The target is the HigA family addiction module antitoxin from Aminobacterium sp. MB27-C1.

Target sequence: MSNRKEKNMCKIEYDNILAFHPGFYLKELIEDMEITQDEFAKRLDISSKHLSEILSGKASVHEDVAMKLATVLGTSAGLWLNLQAKYNEKCEVIRSDRAELTSPQI

Starting minibinder: SVEEFLEELERELEEARRRSRSLIDRIPINQVMEERVIRAAARAESKEAARELVSRAKNLFEEFMRQ

Predicted starting complex, target first:
């Protein structure tokens, strides 16, 4: 495993930055609906593996999944696309900060 | 202070929970509050205070989404 992987990629905490992947919210919704992840994947018409990767923050929610989520959950697709975009922005900020902070002082 | 900010955040999240009709309604609220935490942490008096603020806020958001 690389030093940068975390099982909880849905929740990123780095100094003063906090980010939640859409998968964090989907996990909570599935639990609230009292169905299995496999059943939710079936409703979305995506593979259980693909859903598992989204729920762990390893895969992004793109337009096709966002539209499927909107249909199944009664939301807009934009909600999910915006959550993903905000997560990606924060990951990029963290990556930039890590590059800057690799060198200690003198 | 970190404590004062977190106490206010907790109160706002509790009010939002009471007013929301579903977990779906809480998602955009959580996202807005997340941004407020990031801004407050950027103004924190030390790195330790910022990390404490973020860590404790994360727990509050997780609780907000699980109820």
């Amino acid at each position: 495993m690389s030093n940068r992987k975390e099982k909880n990629m849905c929740k990123i905490e780095y100094d003063n930055i906090l980010a939640f992947h859409p998968g964090f919210y989907l996990k909570e919704l599935i639990e609230d609906m009292e169905i299995t992840q496999d059943e939710f994947a079936k409703r979305l018409d995506i593979s259980s593996k693909h859903l598992s990767e989204i729920l762990s923050g390893k895969a992004s929610v793109h337009e096709d999944v966002a539209m499927k989520l909107a249909t199944v959950l009664g939301t807009s697709a934009g909600l999910w696309l915006n959550l993903q975009a905000k997560y990606n922005e924060k990951c990029e900020v963290i990556r930039s900060d890590r590059a800057e902070l690799t060198s200690p002082q003198i | 202070s970190v404590e004062e900010f977190l106490e206010e955040l907790e109160r706002e999240l509790e009010e939002a929970r009471r007013r929301s009709r579903s977990l779906i309604d809480r998602i955009p609220i959580n996202q807005v509050m997340e941004e407020r935490v990031i801004r407050a942490a950027a103004r924190a008096e030390s790195k330790e205070a910022a990390r404490e603020l973020v860590s404790r806020a994360k727990n509050l958001f997780e609780e907000f989404m699980r109820q």

All the structures and binding effects we discuss are computed, and none has been tested by experiment.

## Step 1: E34I

Engineered into the starting design, the E34I mutation is predicted to loosen binding drastically. Glu34, on the binder's second helix, lies against the target's Leu18 and forms a salt bridge with its Lys90. With isoleucine there, we get no reliable bound structure. A branched hydrocarbon may be a poor match for a partly polar site, but we have no new contacts to check that against.

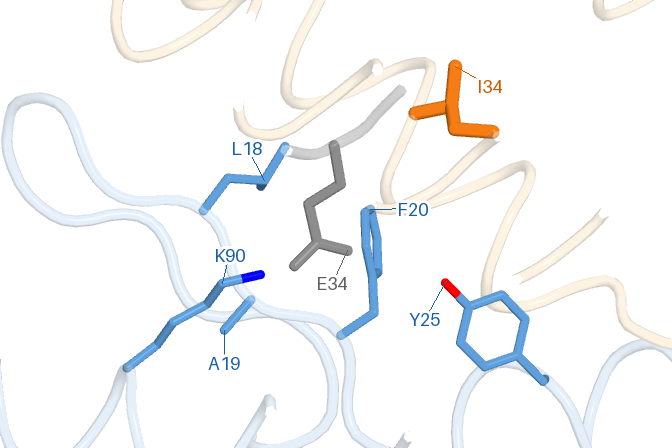
E34I, overlaid on the earlier pose near Leu18, Phe20 and Lys90, with the old side chain gray, the new one orange and target residues blue. Only one of the repeated predictions is pictured each time, with dashes for its possible hydrogen bonds; the text counts only contacts that most of the models share.

## Step 2: L23A

Where L23A is made, the binder's predicted affinity falls steeply. Leu23, also on the second helix, rests against the target's Glu28, Leu29 and Asp32. Alanine only grazes Leu29 and Asp32, and the binder's Gln31 loses its hydrogen bond to the target's Asn82. A methyl group is probably too small to cover this patch.

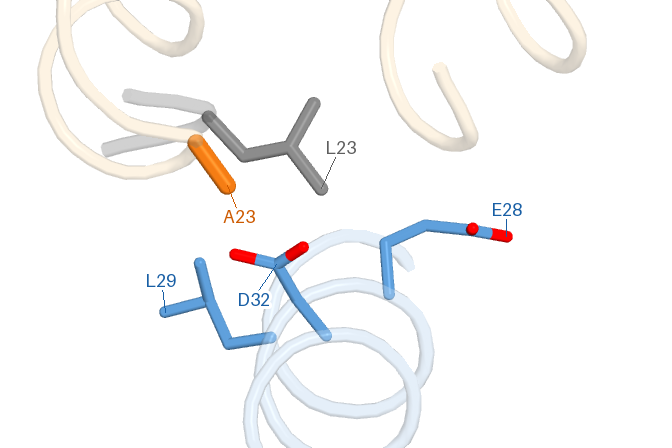
L23A beside the target's Glu28, Leu29 and Asp32.

## Step 3: I27M

With I27M, the binder is expected to grip the target far worse. One helical turn along from Leu23, Ile27 nestles among the target's Tyr25, Leu29, Trp80 and Leu83. Methionine keeps Tyr25 and Trp80 and reaches Leu79, but lets go of Leu29 and Leu83. The salt bridge from the binder's Glu35 to the target's Lys90 goes too. Both side chains are hydrophobic, so we suspect that shape matters here.

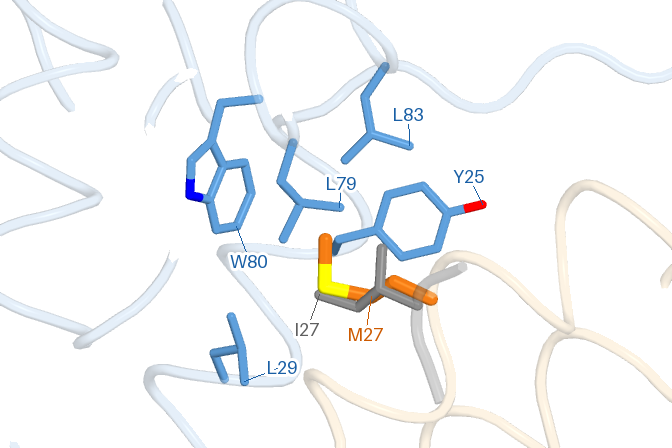
I27M among the target's Tyr25, Leu29, Leu79, Trp80 and Leu83.

## Step 4: I27A

The I27A mutation greatly loosens binding in the model. Here we cannot place the binder on the target with any confidence. Alanine lacks the carbons with which Ile27 reaches into that aromatic and aliphatic cluster, so a likely reading is that an important anchor has been removed.

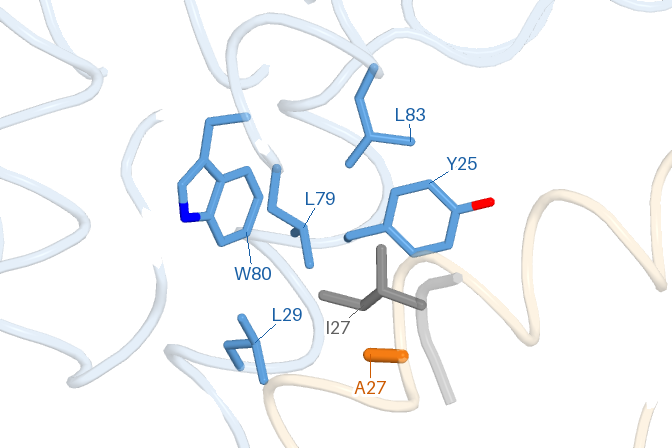
I27A with the target's Tyr25, Leu29, Trp80 and Leu83.

## Step 5: E34K

When we make E34K, computed affinity drops sharply. Again no dependable complex emerges. The glutamate pairs with the target's Lys90, and lysine would put a long, positively charged side chain in its place. Repulsion is plausible, though uncharged isoleucine also fares badly, so it cannot be the whole story of this position.

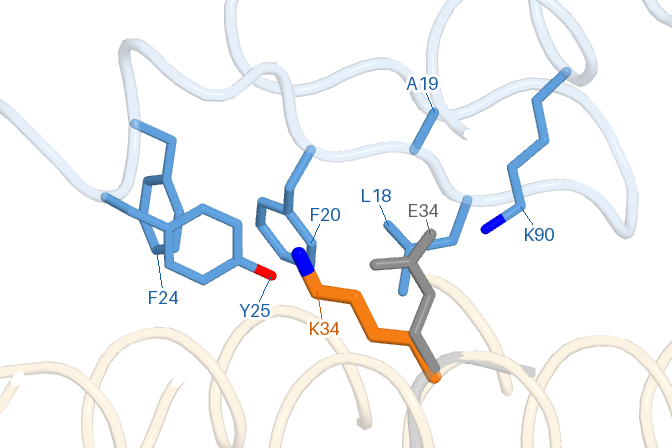
E34K, superimposed on the earlier pose near the target's Leu18, Phe20 and Lys90.

## Step 6: R51E

With R51E, the predicted grip on the target is worse. We are now on the binder's third helix, where Arg51 makes a salt bridge to Asp15 in a target loop. Glutamate finds no lasting partner, and the binder's neighboring Val54 loses touch with the target's Glu13. Presumably this acidic stretch prefers to face a positive charge.

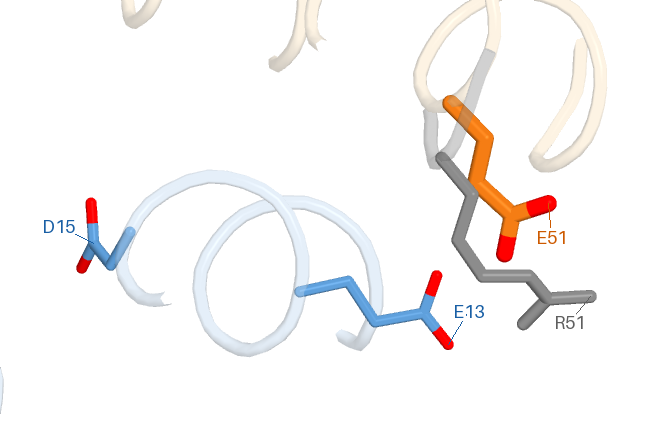
R51E near the target's Glu13 and Asp15.

## Step 7: L23N

Introduced into the starting design, L23N is predicted to weaken binding severely. Asparagine gains a hydrogen bond to the target's Asp32, but gives up leucine's packing against Glu28, Leu29 and Asp32. Notice that a new hydrogen bond need not be a net gain. Taken with the alanine result, this suggests that position 23 needs nonpolar bulk, despite the acids around it.

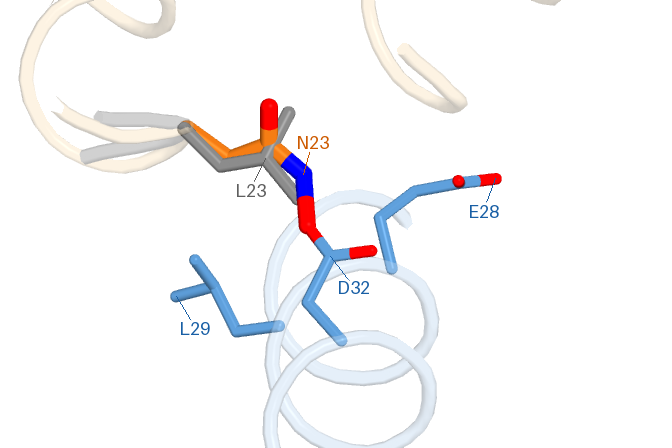
L23N facing the target's Glu28, Leu29 and Asp32.

## Step 8: M65L

Where M65L is made, modeled affinity falls a long way. Met65, near the end of the binder's third helix, lies on the target's Phe24 and Tyr25. Leucine touches the same rings, so the local contacts do not explain the drop. Elsewhere, the binder's Ile27 loses the target's Trp80, which may mean that a branched side chain seats the helices a little differently.

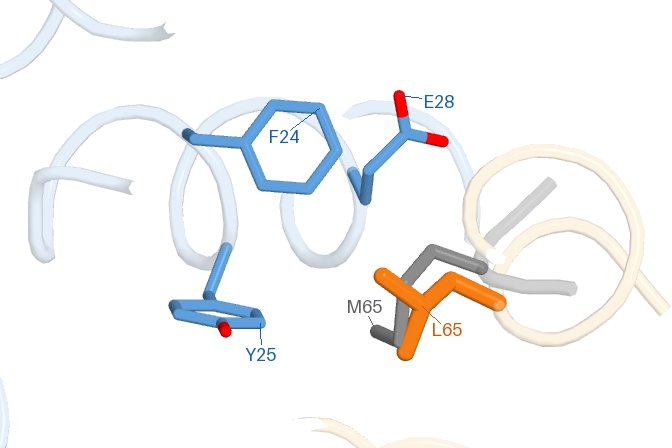
M65L against the target's Phe24 and Tyr25.

## Step 9: K58R

With K58R, the binder is predicted to hold the target about as well as before. On the third helix, Lys58 forms a salt bridge with the target's Glu13 and leans on its Leu18. Arginine does both, and adds packing against Glu13, but also brings its charge near the target's Lys11. Those effects may cancel. We keep lysine, and the starting sequence remains the best design so far.

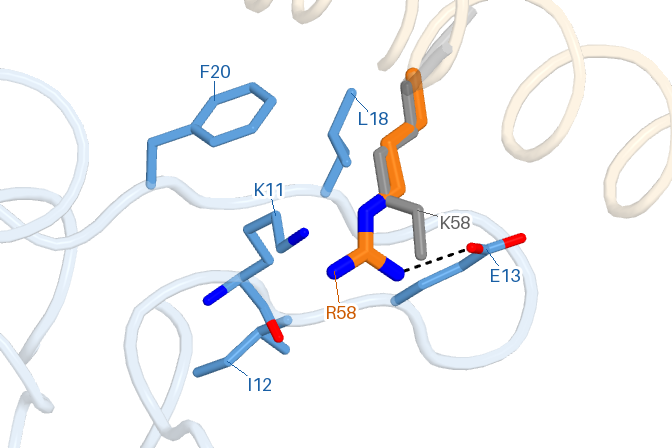
K58R with the target's Lys11, Glu13 and Leu18.

## Step 10: E34N

Built into the starting design, the E34N mutation tightens predicted binding. Asparagine gives up the salt bridge to the target's Lys90. In return, it hydrogen bonds to the backbone of the target's Leu18 and touches Phe20. The binder's Gln31 also switches its hydrogen bond from the target's Asn82 to Tyr25.

So the salt bridge appears dispensable. A short amide seems well suited to the backbone of this target strand, offering a fit that isoleucine and lysine presumably cannot. We carry E34N forward.

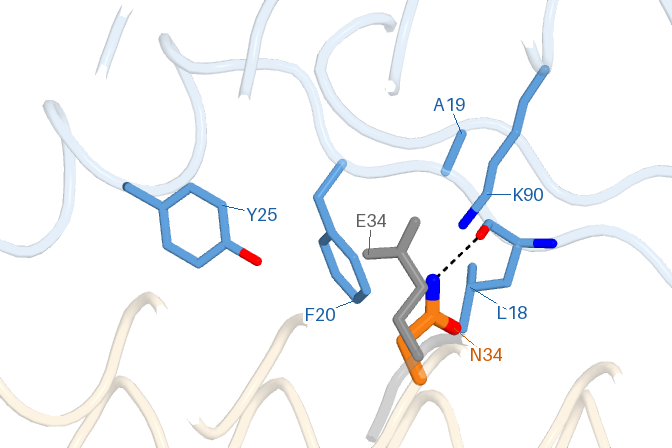
E34N near the target's Leu18, Phe20 and Lys90.

## Step 11: N30T

When N30T is added, the binder's computed affinity climbs. Asn30, on the second helix, both touches and hydrogen bonds to the target's Tyr25, and threonine does the same. Farther away, the binder's Arg51 regains packing against the target's Asp15. The contacts offer no clear explanation, although threonine's compact shape and methyl group may sit better beside an aromatic ring. The best design so far now carries E34N and N30T.

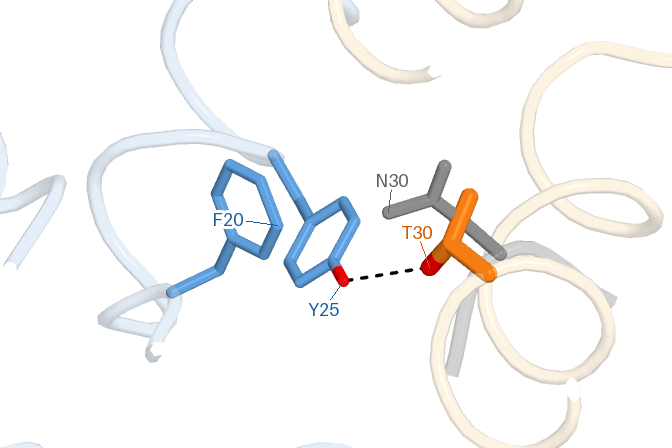
N30T beside the target's Phe20 and Tyr25.

## Step 12: M65V

With M65V, the binder is expected to grip the target less well than the best design so far. Valine, like methionine, touches the target's Phe24 and Tyr25. However, the binder's Ser55 loses a backbone hydrogen bond with the target's Glu13, and its Leu23 parts from the target's Asp32. Since leucine also does poorly, methionine's long, flexible chain may follow these rings better than a branched one.

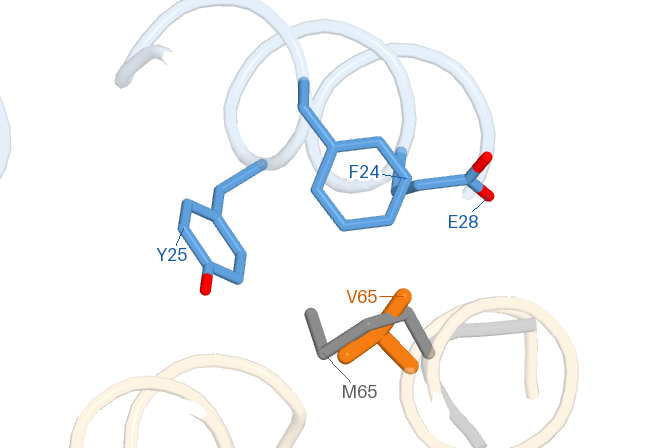
M65V next to the target's Phe24 and Tyr25.

## Step 13: I24Y

Engineered into the best design so far, I24Y is predicted to loosen binding substantially. Ile24, on the second helix, meets the target's Leu29, Leu73 and Thr75. Tyrosine meets those very residues, so the contacts alone do not tell us why. Perhaps a large, flat ring with a hydroxyl fits awkwardly where a compact aliphatic group sits comfortably.

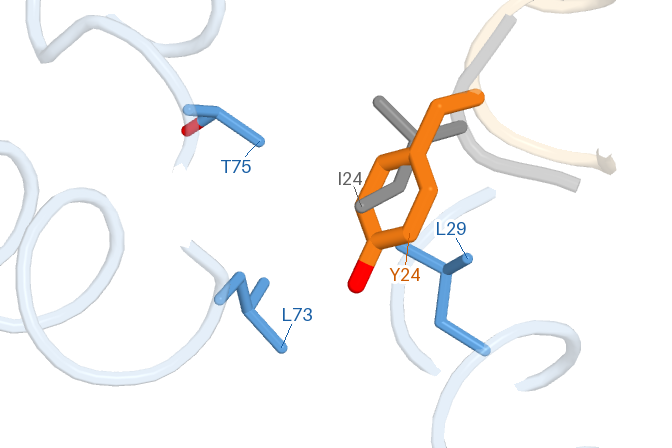
I24Y among the target's Leu29, Leu73 and Thr75.

## Step 14: I27H

Where I27H is made, predicted affinity plunges. In the best design so far, Ile27 contacts the target's Tyr25, Trp80 and Leu83, whereas the histidine variant yields no trustworthy binding arrangement. A polar ring is probably hard to bury there. Going smaller, longer or more polar at this position has now been costly each time.

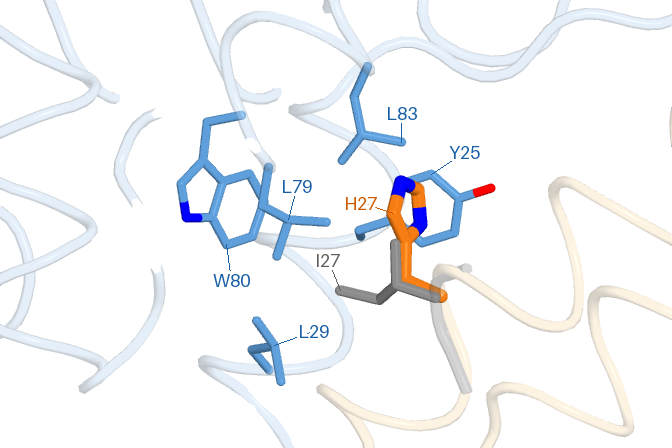
I27H, laid over the earlier pose with the target's Tyr25, Trp80 and Leu83.

## Step 15: N34W

With N34W, the modeled grip on the target is much weaker. Tryptophan retains asparagine's hydrogen bond to the backbone of the target's Leu18, and packs against Leu18 and Phe20. But the binder shifts on the target, and its Thr30, Ala41 and Val54 lose contact with the target's Tyr25, Asn16 and Glu13, respectively. We infer that the hydrogen bond helps only when it comes from a side chain small enough to leave the neighbors in place.

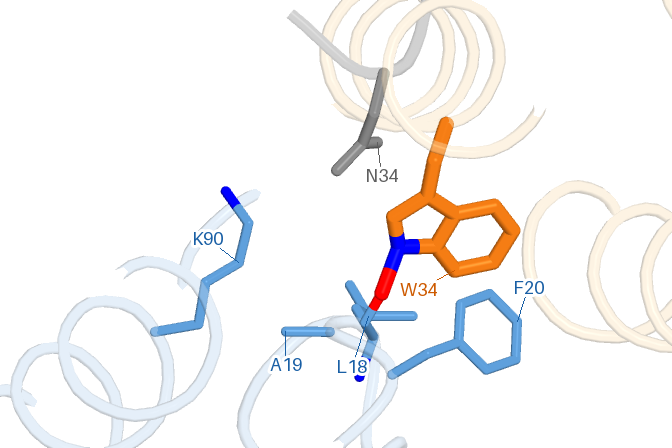
N34W with the target's Leu18, Phe20 and Lys90.

## Step 16: I38S

Made in the best design so far, the I38S mutation strengthens predicted binding. Ile38, on the second helix, rests against the target's Lys90, and serine replaces that contact with a hydrogen bond. A small hydroxyl is plausibly a better partner for a lysine's charged tip. Meanwhile, the binder's Thr30 loses its hydrogen bond to the target's Tyr25 and picks up packing against Phe20. We keep I38S alongside E34N and N30T.

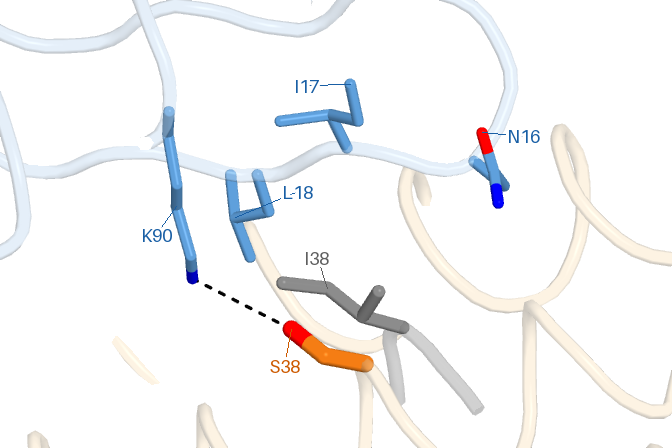
I38S near the target's Leu18 and Lys90.

## Step 17: L23I

When L23I is made, affinity is essentially preserved in the prediction. Isoleucine still covers the target's Leu29 and Asp32, although it misses Glu28, and the binder's Ile24 loses the target's Leu73. Compare this with alanine and asparagine: the site seems to care more about hydrophobic bulk than about where the chain branches. With no clear gain, we keep leucine.

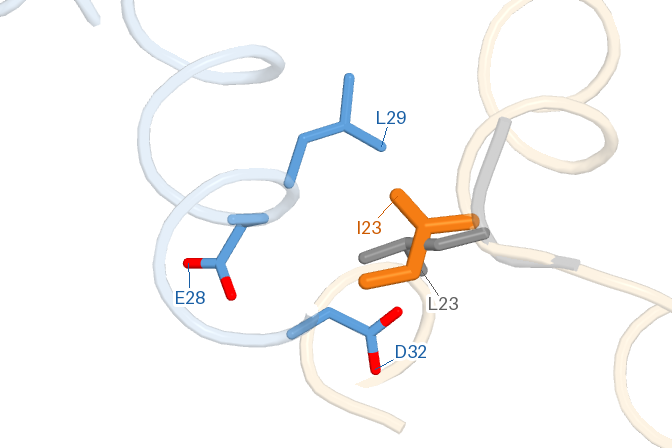
L23I alongside the target's Glu28, Leu29 and Asp32.

## Step 18: A41H

With A41H, the binder is predicted to hold the target less tightly. Ala41, toward the end of the second helix, touches Asn16 in a target loop. Histidine keeps that contact and adds a hydrogen bond to the Asn16 backbone. Yet the binder's Ala50 loses Asn16, and its Glu35 loses the salt bridge to the target's Lys90. The larger ring may rearrange this end of the interface at a cost that outweighs the new bond.

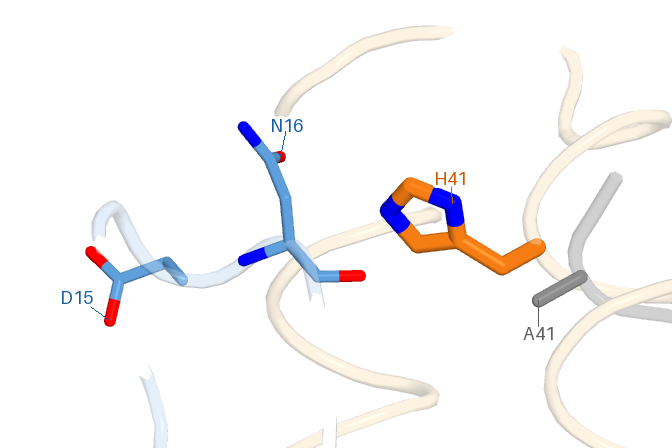
A41H by the target's Asp15 and Asn16.

## Step 19: F61W

Introduced into the best design so far, F61W loosens computed binding markedly. Phe61, on the third helix, spans the target's Leu18 and Phe20, while tryptophan holds only Phe20. The binder's Thr30 and Asn34 also lose their packing against Phe20 and Leu18, respectively. The bigger ring probably crowds a patch that both helices share.

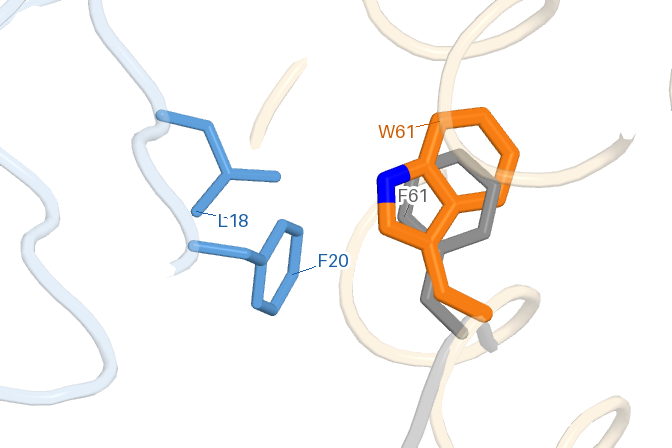
F61W against the target's Leu18 and Phe20.

## The resulting design

The best design overall carries N30T, E34N and I38S, all on the second helix. Its modeled interface is confident, and it is predicted to bind far better than the starting design.

Final sequence: SVEEFLEELERELEEARRRSRSLIDRIPITQVMNERVSRAAARAESKEAARELVSRAKNLFEEFMRQ

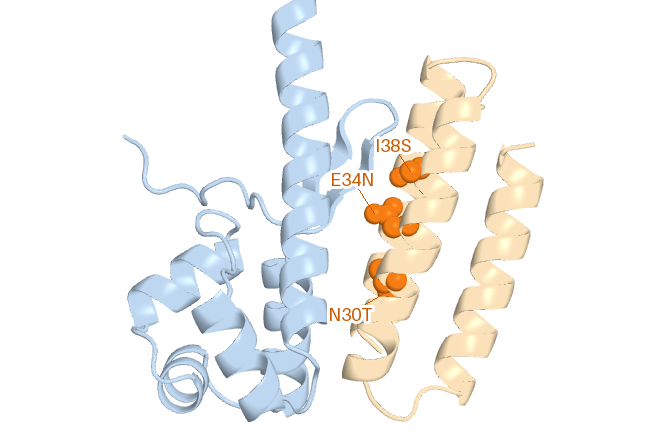
The whole final complex, with the target pale blue, the binder pale orange and the side chains changed by N30T, E34N and I38S as orange spheres.

## What this target wants

First, the predictions favor closely fitted hydrophobic side chains. The binder's Ile27 appears to anchor it among the target's Tyr25, Trp80 and Leu83. Beside it, Ile24 and a leucine or isoleucine at 23 cover the target's Leu29. On the third helix, Phe61 suits the target's Leu18 and Phe20, and unbranched Met65 suits its Phe24 and Tyr25.

Second, they favor compact polar residues farther along the second helix: threonine at 30 beside the target's Phe20 and Tyr25, asparagine at 34 for its Leu18 backbone, and serine at 38 for its Lys90. Position 41 does better with alanine than histidine.

Third, they favor complementary charge on the third helix, with Arg51 facing the target's Asp15 and lysine or arginine at 58 facing its Glu13. The binder's Glu35 and Glu62 also pair with target lysines, though we have not varied them.

What the models argue against is larger rings at binder positions 24, 34, 41 and 61, tiny or polar replacements at 23 and 27, methionine at 27, leucine or valine at 65, isoleucine or lysine at 34, and an acid at 51. An extra hydrogen bond seems to pay only when the surrounding fit survives.